# Design review: a nanobody against an anti-sigma factor antagonist

The target is an anti-sigma factor antagonist from Mycobacteriaceae.

Target sequence: MQQFTEREVDGVIVVAAMGAVDMLTAPQLQDVITAAAQRKPSGLIVDMTEVDFLGSAGMQVLMASRNKLDPQTRFAVVADGPATSRPLKITGIADYIEMFSALDVALTNFSS

Starting nanobody, numbered sequentially along the chain: QVQLVESGGGVVQPGRSLRLSCAASGFTLSDYDTGWYRQAPGKQRELVAYINVILGIIRYADSVKGRFTISRDNSKNTMYLQMNSLKPEDTAVYYCARASLEDPYQGYWGQGTQVTVSS

Co-folded model of the target and the binder:
């Protein structure tokens, strides 16, 4: 079972994550995002719906991605829970990254 | 400089307990995400228990829930792993670790301490 998977929906790449994003796994998440970004998608969404733990290394990956992506690639995170959206809000990272509560909401927003 | 030193490993029979210690130096333990990882022979390193510094949320691997407890003693700058009801499947080198704030590809790891559970 792969912890980080990707798929494309109408020019938007969705990177789906599950389980714990900690110091051991955050580099793998960064690798998947970097590879996806090289394809120059119109959007890139990190879907953390199935993430049950987000550590500081994972939050660093999200900020680094937001800062490094091509300005033409719209970047967002799907997170709605105490393990993901709450630490992002408390650290202030949610002020810098577009956030959605569900993947289907994010995808609809990206298509408009 | 940043150092993490594990101790408390050993050889024990199934059903017994061990307590691992991780003495931290060069940084304040409570300022960082820290945790315990293990690596069994022929397997990839895996999360055992981890503390998110922001919220103090603890994540355990499913295989150890209810048997293992992570804790910190900030006055001693030391992290612990209490391991109860040990099974042969828990045999591994156990590492304590600290996240890096600068580089997600670089964490700080101890040297490891061997835990062997066998009759």
């Amino acid at each position: 079972m792969q912890q980080f998977t990707e798929r494309e929906v109408d020019g938007v790449i969705v990177v789906a994550a599950m389980g714990a994003v900690d110091m051991l796994t955050a580099p793998q998440l960064q690798d998947v995002i970097t590879a996806a970004a090289q394809r120059k998608p119109s959007g890139l969404i990190v879907d953390m719906t199935e993430v049950d733990f987000l550590g500081s290394a994972g939050m660093q990956v999200l900020m680094a991605s937001r800062n490094k992506l091509d300005p033409q690639t719209r970047f967002a995170v799907v997170a709605d829970g105490p393990a993901t959206s709450r630490p992002l809000k408390i650290t202030g990272i949610a002020d810098y990254i577009e956030m959605f509560s569900a993947l289907d909401v994010a995808l609809t927003n990206f298509s408009s | 400089q940043v150092q993490l030193v594990e101790s408390g490993g050993g050889v024990v029979q199934p059903g017994r307990s061990l307590r691992l210690s991780c003495a931290a130096s060069g940084f304040t333990l409570s300022d960082y995400d820290t945790g315990w990882y293990r690596q069994a022979p022929g397997k990839q390193r895996e999360l055992v228990a981890y503390i998110n510094v922001i919220l103090g949320i603890i994540r355990y691997a499913d295989s150890v829930k209810g048997r293992f407890t992570i804790s910190r003693d900030n006055s001693k700058n030391t992290m612990y792993l209490q391991m109860n009801s040990l099974k042969p499947e828990d045999t591994a080198v156990y590492y304590c670790a600290r996240a890096s704030l600068e580089d997600p590809y670089q964490g700080y790891w101890g040297q490891g301490t061997q835990v062997t559970v066998s009759s």

All structures and binding outcomes here are computational predictions, and none has been measured.

## The loops facing target Phe53, Ser56 and Ile90

Step 1 makes the edits I54M and L101F in the starting nanobody, which is the current lead. Ile54 in CDR2 rests against target Ile90 and Thr91, while the backbone of Leu101 in CDR3 hydrogen-bonds to target Gln60. Given these edits, the model would expect diminished binding. Met54 keeps only Thr91, and Phe101 meets target Ser56 but gives up the hydrogen bond. Either loss could be responsible.

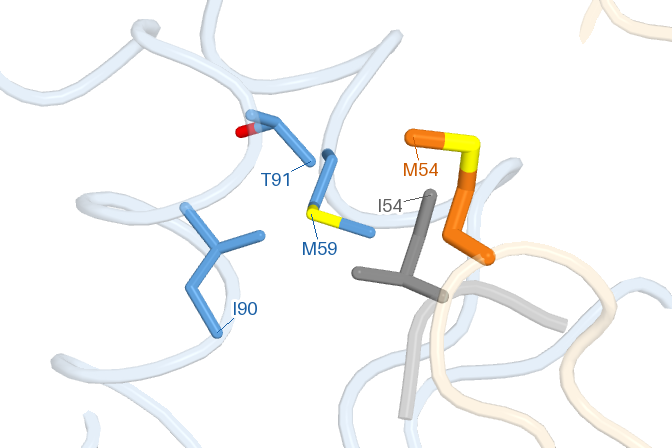
I54M beside target Met59, Ile90 and Thr91, with the old side chain gray, the new one orange and target residues blue. In every panel, a dashed line is a polar contact in that particular model; the text counts only contacts that most of the models share.

Step 2 tries N52F. The binder's Asn52 lies against target Phe53 and hydrogen-bonds to the backbone of target Leu54. The variant is predicted to bind far less avidly than the current lead. The ring reaches target Phe53, Ser56, Met59 and Pro87, but the hydrogen bond disappears and binder Ile57 leaves Phe53. A bulky nonpolar group seems ill suited to a spot beside polar backbone atoms.

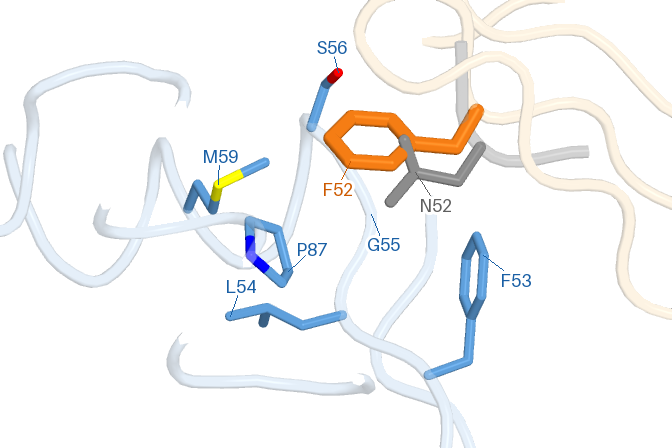
N52F among target Phe53, Leu54, Ser56, Met59 and Pro87.

Step 3 pairs D33G with P104S. Asp33 in CDR1 hydrogen-bonds to the side chain and backbone of target Ser56, and Pro104 touches target Val61. Predicted binding goes down sharply, and the model cannot place the nanobody reliably. Glycine removes the hydrogen-bonding carboxylate, while serine is more polar and flexible than proline, so both edits are suspects.

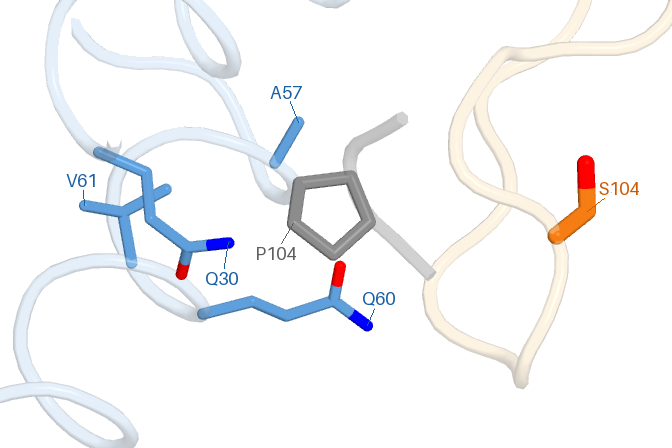
P104S laid onto the earlier design's pose, near target Gln30, Ala57, Gln60 and Val61.

Step 4 combines Y50H, L101F and Y105F. Tyr50 covers target Asp22, Met23 and Phe53, and Leu101 has its backbone bond to target Gln60. Tyr105 lies along target Pro27, Gln30 and Asp31, hydrogen-bonding to Gln30 and Asp31. The model expects greatly diminished binding. No dependable complex emerges to explain this, although losing the hydroxyl of Tyr105 is a plausible cost.

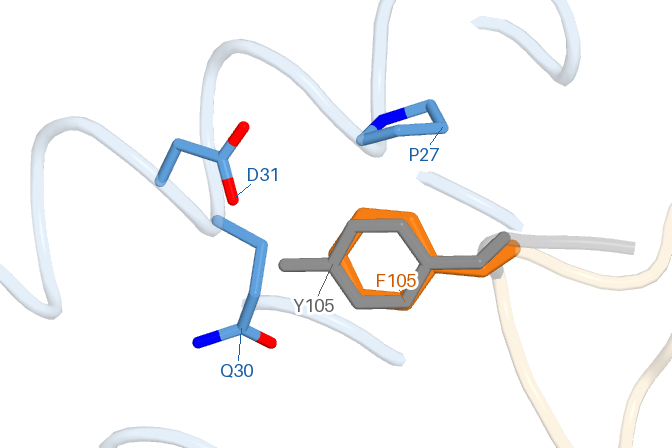
Y105F beside target Pro27, Gln30 and Asp31.

Step 5 brings Y50K, N52V and L101I. Tyr50 and Asn52 both contact target Phe53, Asn52 also bonds to the target backbone, and Leu101 bonds to target Gln60. This variant is expected to bind much less avidly than the current lead. Its placement is uncertain, perhaps because CDR2 loses an aromatic surface and a polar amide together.

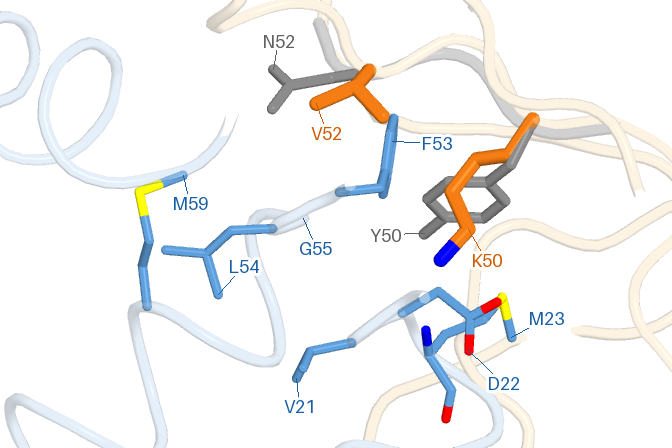
Y50K and N52V laid onto the earlier design's pose, near target Asp22, Met23, Phe53 and Leu54.

Step 6 makes I54R and L55M. Ile54 contacts target Ile90 and Thr91, and Leu55 contacts Arg86, Pro87 and Ile90 on the same helical stretch. Computed binding drops steeply, with no trustworthy pose. An arginine may be unwelcome on this largely nonpolar patch near the target's own Arg86, but its effect cannot be separated from the methionine's.

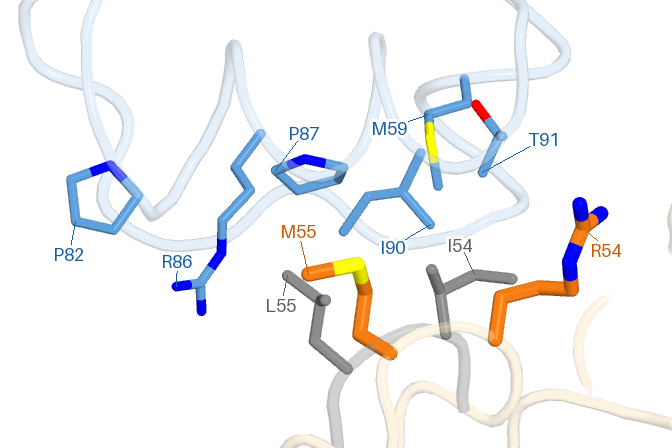
I54R and L55M near target Arg86, Pro87, Ile90 and Thr91.

## CDR3 beside target Met23

Step 7 introduces S100N and G107D. The backbone of Ser100 hydrogen-bonds to target Gln60, and Gly107 only grazes target Met23. Given this pair, the model would expect weaker binding. Asn100 has no lasting contact, while Asp107 presses against Met23. The lost bond and a charge set against a nonpolar side chain are both credible causes.

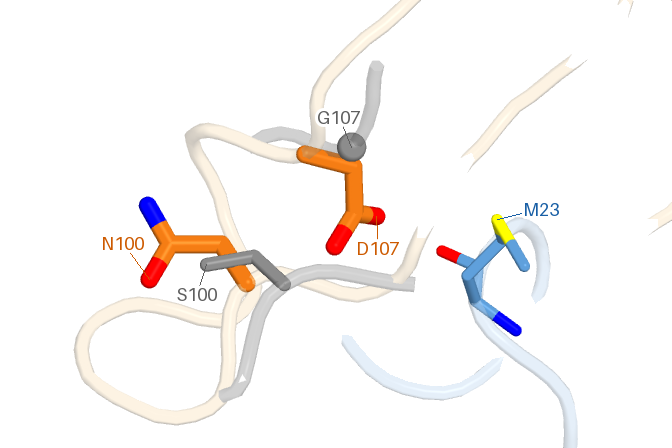
S100N and G107D shown with target Met23.

Step 8 tries A97V, at an alanine that sits against target Met23. The variant is predicted to bind far less avidly than the current lead. The model finds no convincing arrangement for the complex. Since this modest increase in size is the only edit, there is probably too little room here for a branched side chain.

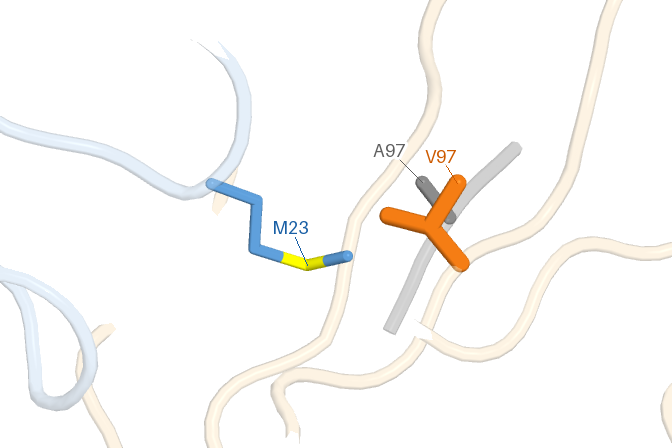
A97V next to target Met23.

## CDR2 and its neighbors, from target Asp22 to Arg86

Step 9 combines V53R, L55G and Q106S. Val53 and Gln106 have no consistent target partners, whereas Leu55 leans on target Arg86, Pro87 and Ile90. Modelled binding falls a long way, and the pose cannot be trusted. Removing the leucine side chain is the most direct explanation, though the other edits could alter loop shape.

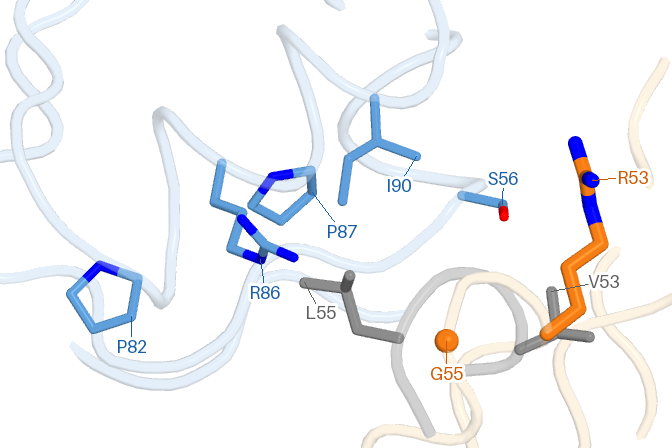
V53R and L55G with target Ser56, Arg86, Pro87 and Ile90.

Step 10 makes N52E, replacing the asparagine that touches target Phe53 and bonds to the backbone of target Leu54. Given N52E, the model would expect improved binding, and this variant becomes the current lead. Glu52 stays against Phe53 without the hydrogen bond, while binder Leu47 gains target Asp22 and binder Ile54 gains target Pro87. That bond therefore looks dispensable. Glutamate may suit the site because its flexible stem can pack while its tip stays polar.

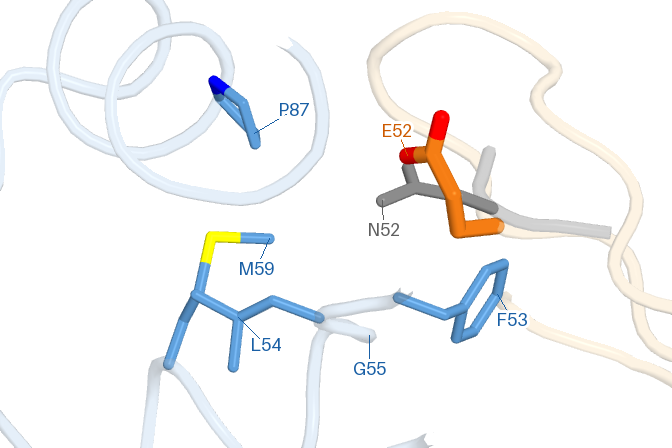
N52E beside target Phe53, Leu54, Gly55, Met59 and Pro87.

Step 11 applies E52F, L55G and L101G. In the current lead, Glu52 touches target Phe53, Leu55 touches target Arg86 and Ile90, and Leu101 bonds to target Gln60. The variant is expected to bind much less avidly. Phe52 meets target Phe53 and Gly55, but the new glycines offer almost no contact. Binder Ile57 again leaves Phe53, as in step 2, suggesting that a ring at position 52 disturbs neighboring packing.

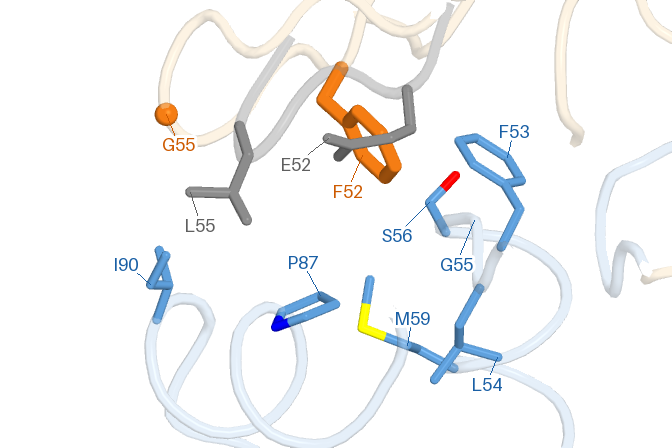
E52F and L55G near target Phe53, Gly55, Pro87 and Ile90.

Step 12 pairs Y50D with A99F. Tyr50 lies over target Asp22, Met23 and Phe53, while Ala99 just brushes target Met23 and Ser56. Predicted binding goes up, and both edits join N52E in the current lead. Phe99 fits against target Met23, Ser56 and Ala57. Asp50 sits near the like-charged Asp22, which loses binder Tyr37 and Leu47 but gains a salt bridge with binder Arg59. The filled space and new ion pair may outweigh the repulsion, although neither edit is tested alone.

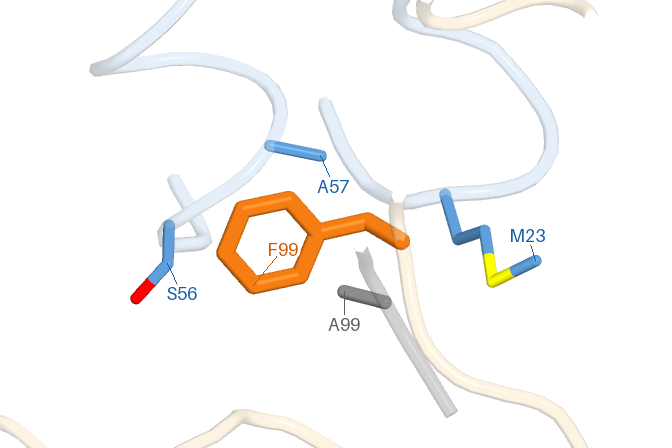
A99F beside target Met23, Ser56 and Ala57.

Step 13 makes E52M, L55R and R59Y. Glu52 contacts target Phe53, Leu55 contacts target Arg86 and Pro87, and Arg59 touches Phe53 while pairing with target Asp22. The model expects diminished binding. The nanobody shifts, bringing Met52 to target Ser56, Met59 and Thr91, and its Tyr59 to target Phe53, Met59 and Pro87. Arg55 bonds to the backbone of target Ile90. These gains apparently do not repay the lost salt bridge and the lost bond from binder Asp33 to the Ser56 backbone.

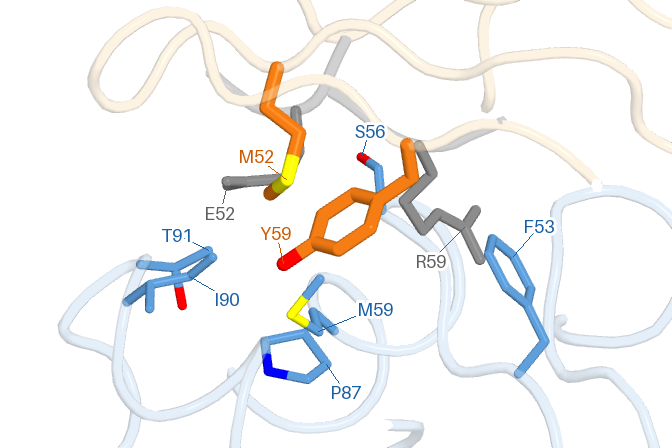
E52M and R59Y near target Phe53, Ser56, Met59 and Pro87, with the old binder laid onto the new pose.

## The target helices around Pro27 and Thr91

Step 14 combines I54Y, P104I and Y105H. Ile54 touches target Pro87, Ile90 and Thr91, and Pro104 touches target Pro27, Gln30 and Val61. Tyr105 bonds to target Asp31 and the Pro27 backbone. The variant is predicted to bind more avidly than the current lead, and all three edits are carried forward.

Tyr54 settles on target Met59 and Thr91, Ile104 adds target Ala26 and Ala57 to the proline's partners, and His105 keeps the Pro27 packing and Asp31 bond. Binder Leu55 also regains Ile90, and Leu101 rests against target Gln60. Broader packing is a reasonable explanation, but no single edit can be credited.

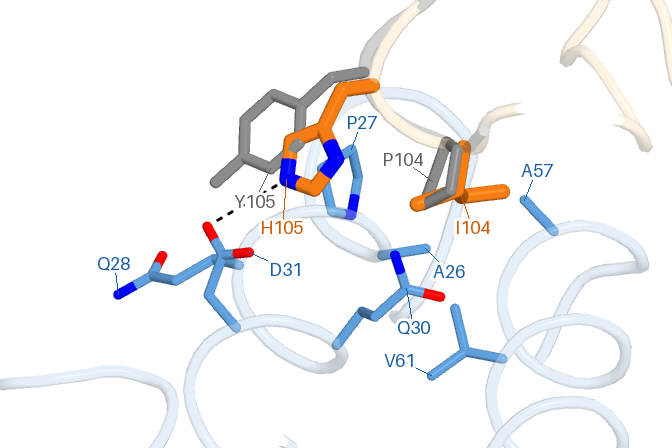
P104I and Y105H among target Ala26, Pro27, Gln30, Asp31, Ala57 and Val61.

Step 15 tries L55V and Y108P. Leu55 rests on target Arg86, Pro87 and Ile90, while Tyr108 skims target Met23. Computed binding goes down sharply. Val55 makes only glancing contact and Pro108 none that lasts. Binder Asp33 loses its bond to the backbone of target Ser56, which Glu52 takes up. Valine may be too short for the helix, and proline may distort the base of CDR3.

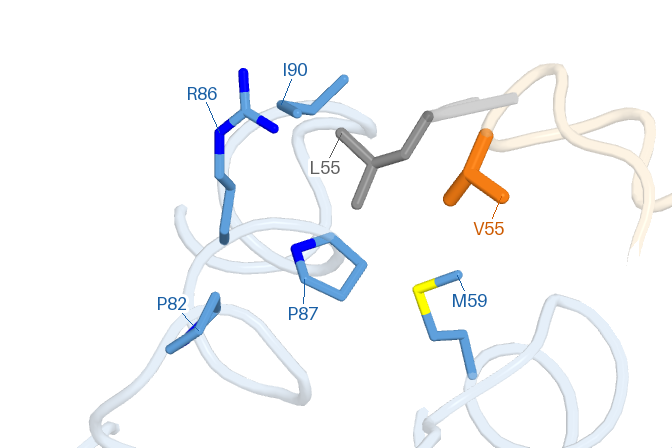
L55V near target Met59, Arg86, Pro87 and Ile90.

Step 16 makes Y54Q, replacing the ring that lies on target Met59 and Thr91. Given this edit, the model would expect reduced binding. Gln54 scarcely reaches target Ile90 and Thr91, and binder Glu52 again replaces Asp33 at the backbone of target Ser56. A flexible polar side chain probably covers this patch less well than tyrosine does.

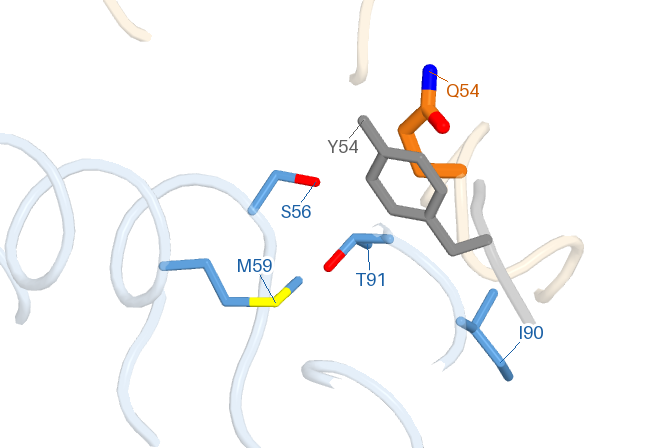
Y54Q with target Ser56, Met59, Ile90 and Thr91.

Step 17 pairs I57W with I104Q. Ile57 touches target Phe53, and Ile104 nestles among target Ala26, Pro27, Gln30, Ala57 and Val61. The variant is expected to bind far less avidly than the current lead. Trp57 still meets Phe53, but Gln104 finds no stable partner, and the pose moves, separating binder Ala97 from target Met23. Lost nonpolar packing at position 104 is a likely cause, possibly compounded by tryptophan's bulk.

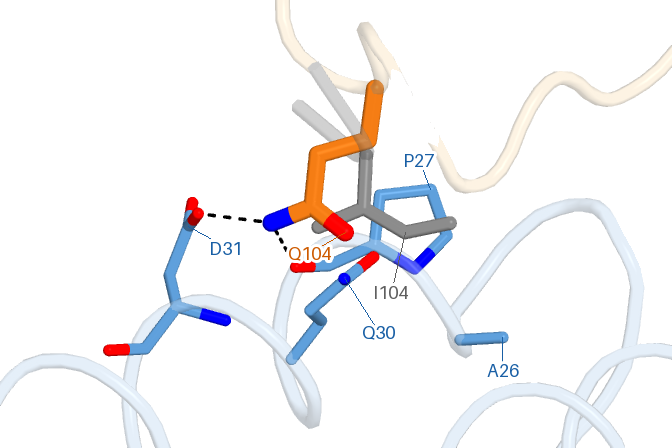
I104Q near target Ala26, Pro27, Gln30 and Asp31, with the old binder laid onto the new pose.

## The whole interface

The best design is the lead from step 14, carrying Y50D, N52E, I54Y, A99F, P104I and Y105H. It is predicted to bind far better than the starting nanobody, and its interface is modelled with confidence.

Final sequence: QVQLVESGGGVVQPGRSLRLSCAASGFTLSDYDTGWYRQAPGKQRELVADIEVYLGIIRYADSVKGRFTISRDNSKNTMYLQMNSLKPEDTAVYYCARFSLEDIHQGYWGQGTQVTVSS

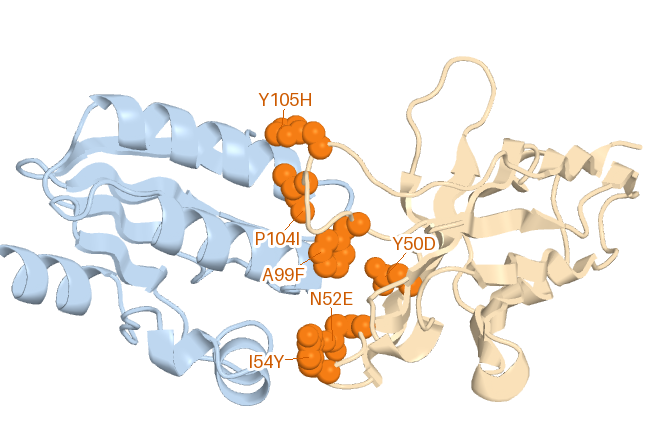
The final complex, with the target pale blue, the binder pale orange and side chains that differ from the start as orange spheres.

The predictions favor close nonpolar packing supported by a few polar links. Target Met23 is surrounded by binder Tyr37, Ala97, Phe99 and Trp109, with room for a ring at 99 but apparently not even a valine at 97. The polar links worth keeping run from binder Asp33 to target Ser56, binder Arg59 to target Asp22, and binder His105 to target Asp31.

Beside target Phe53, the model prefers glutamate at binder position 52, with Ile57 alongside. On the target helices it favors tyrosine over glutamine at binder position 54, leucine at 55 and a branched hydrophobic residue at 104. Only N52E yields a predicted gain as a lone edit, and Asp50, with its like-charged neighbor, may merely be tolerated.

The predictions argue against hydrophobic replacements at 52, extra bulk at 97 and polar side chains at 104. Every variant that replaces the binder's Asp33, Leu55, Arg59 or Leu101 also has lower predicted affinity. Those edits always come with others, so their individual costs are uncertain, but the predictions favor leaving these residues in place.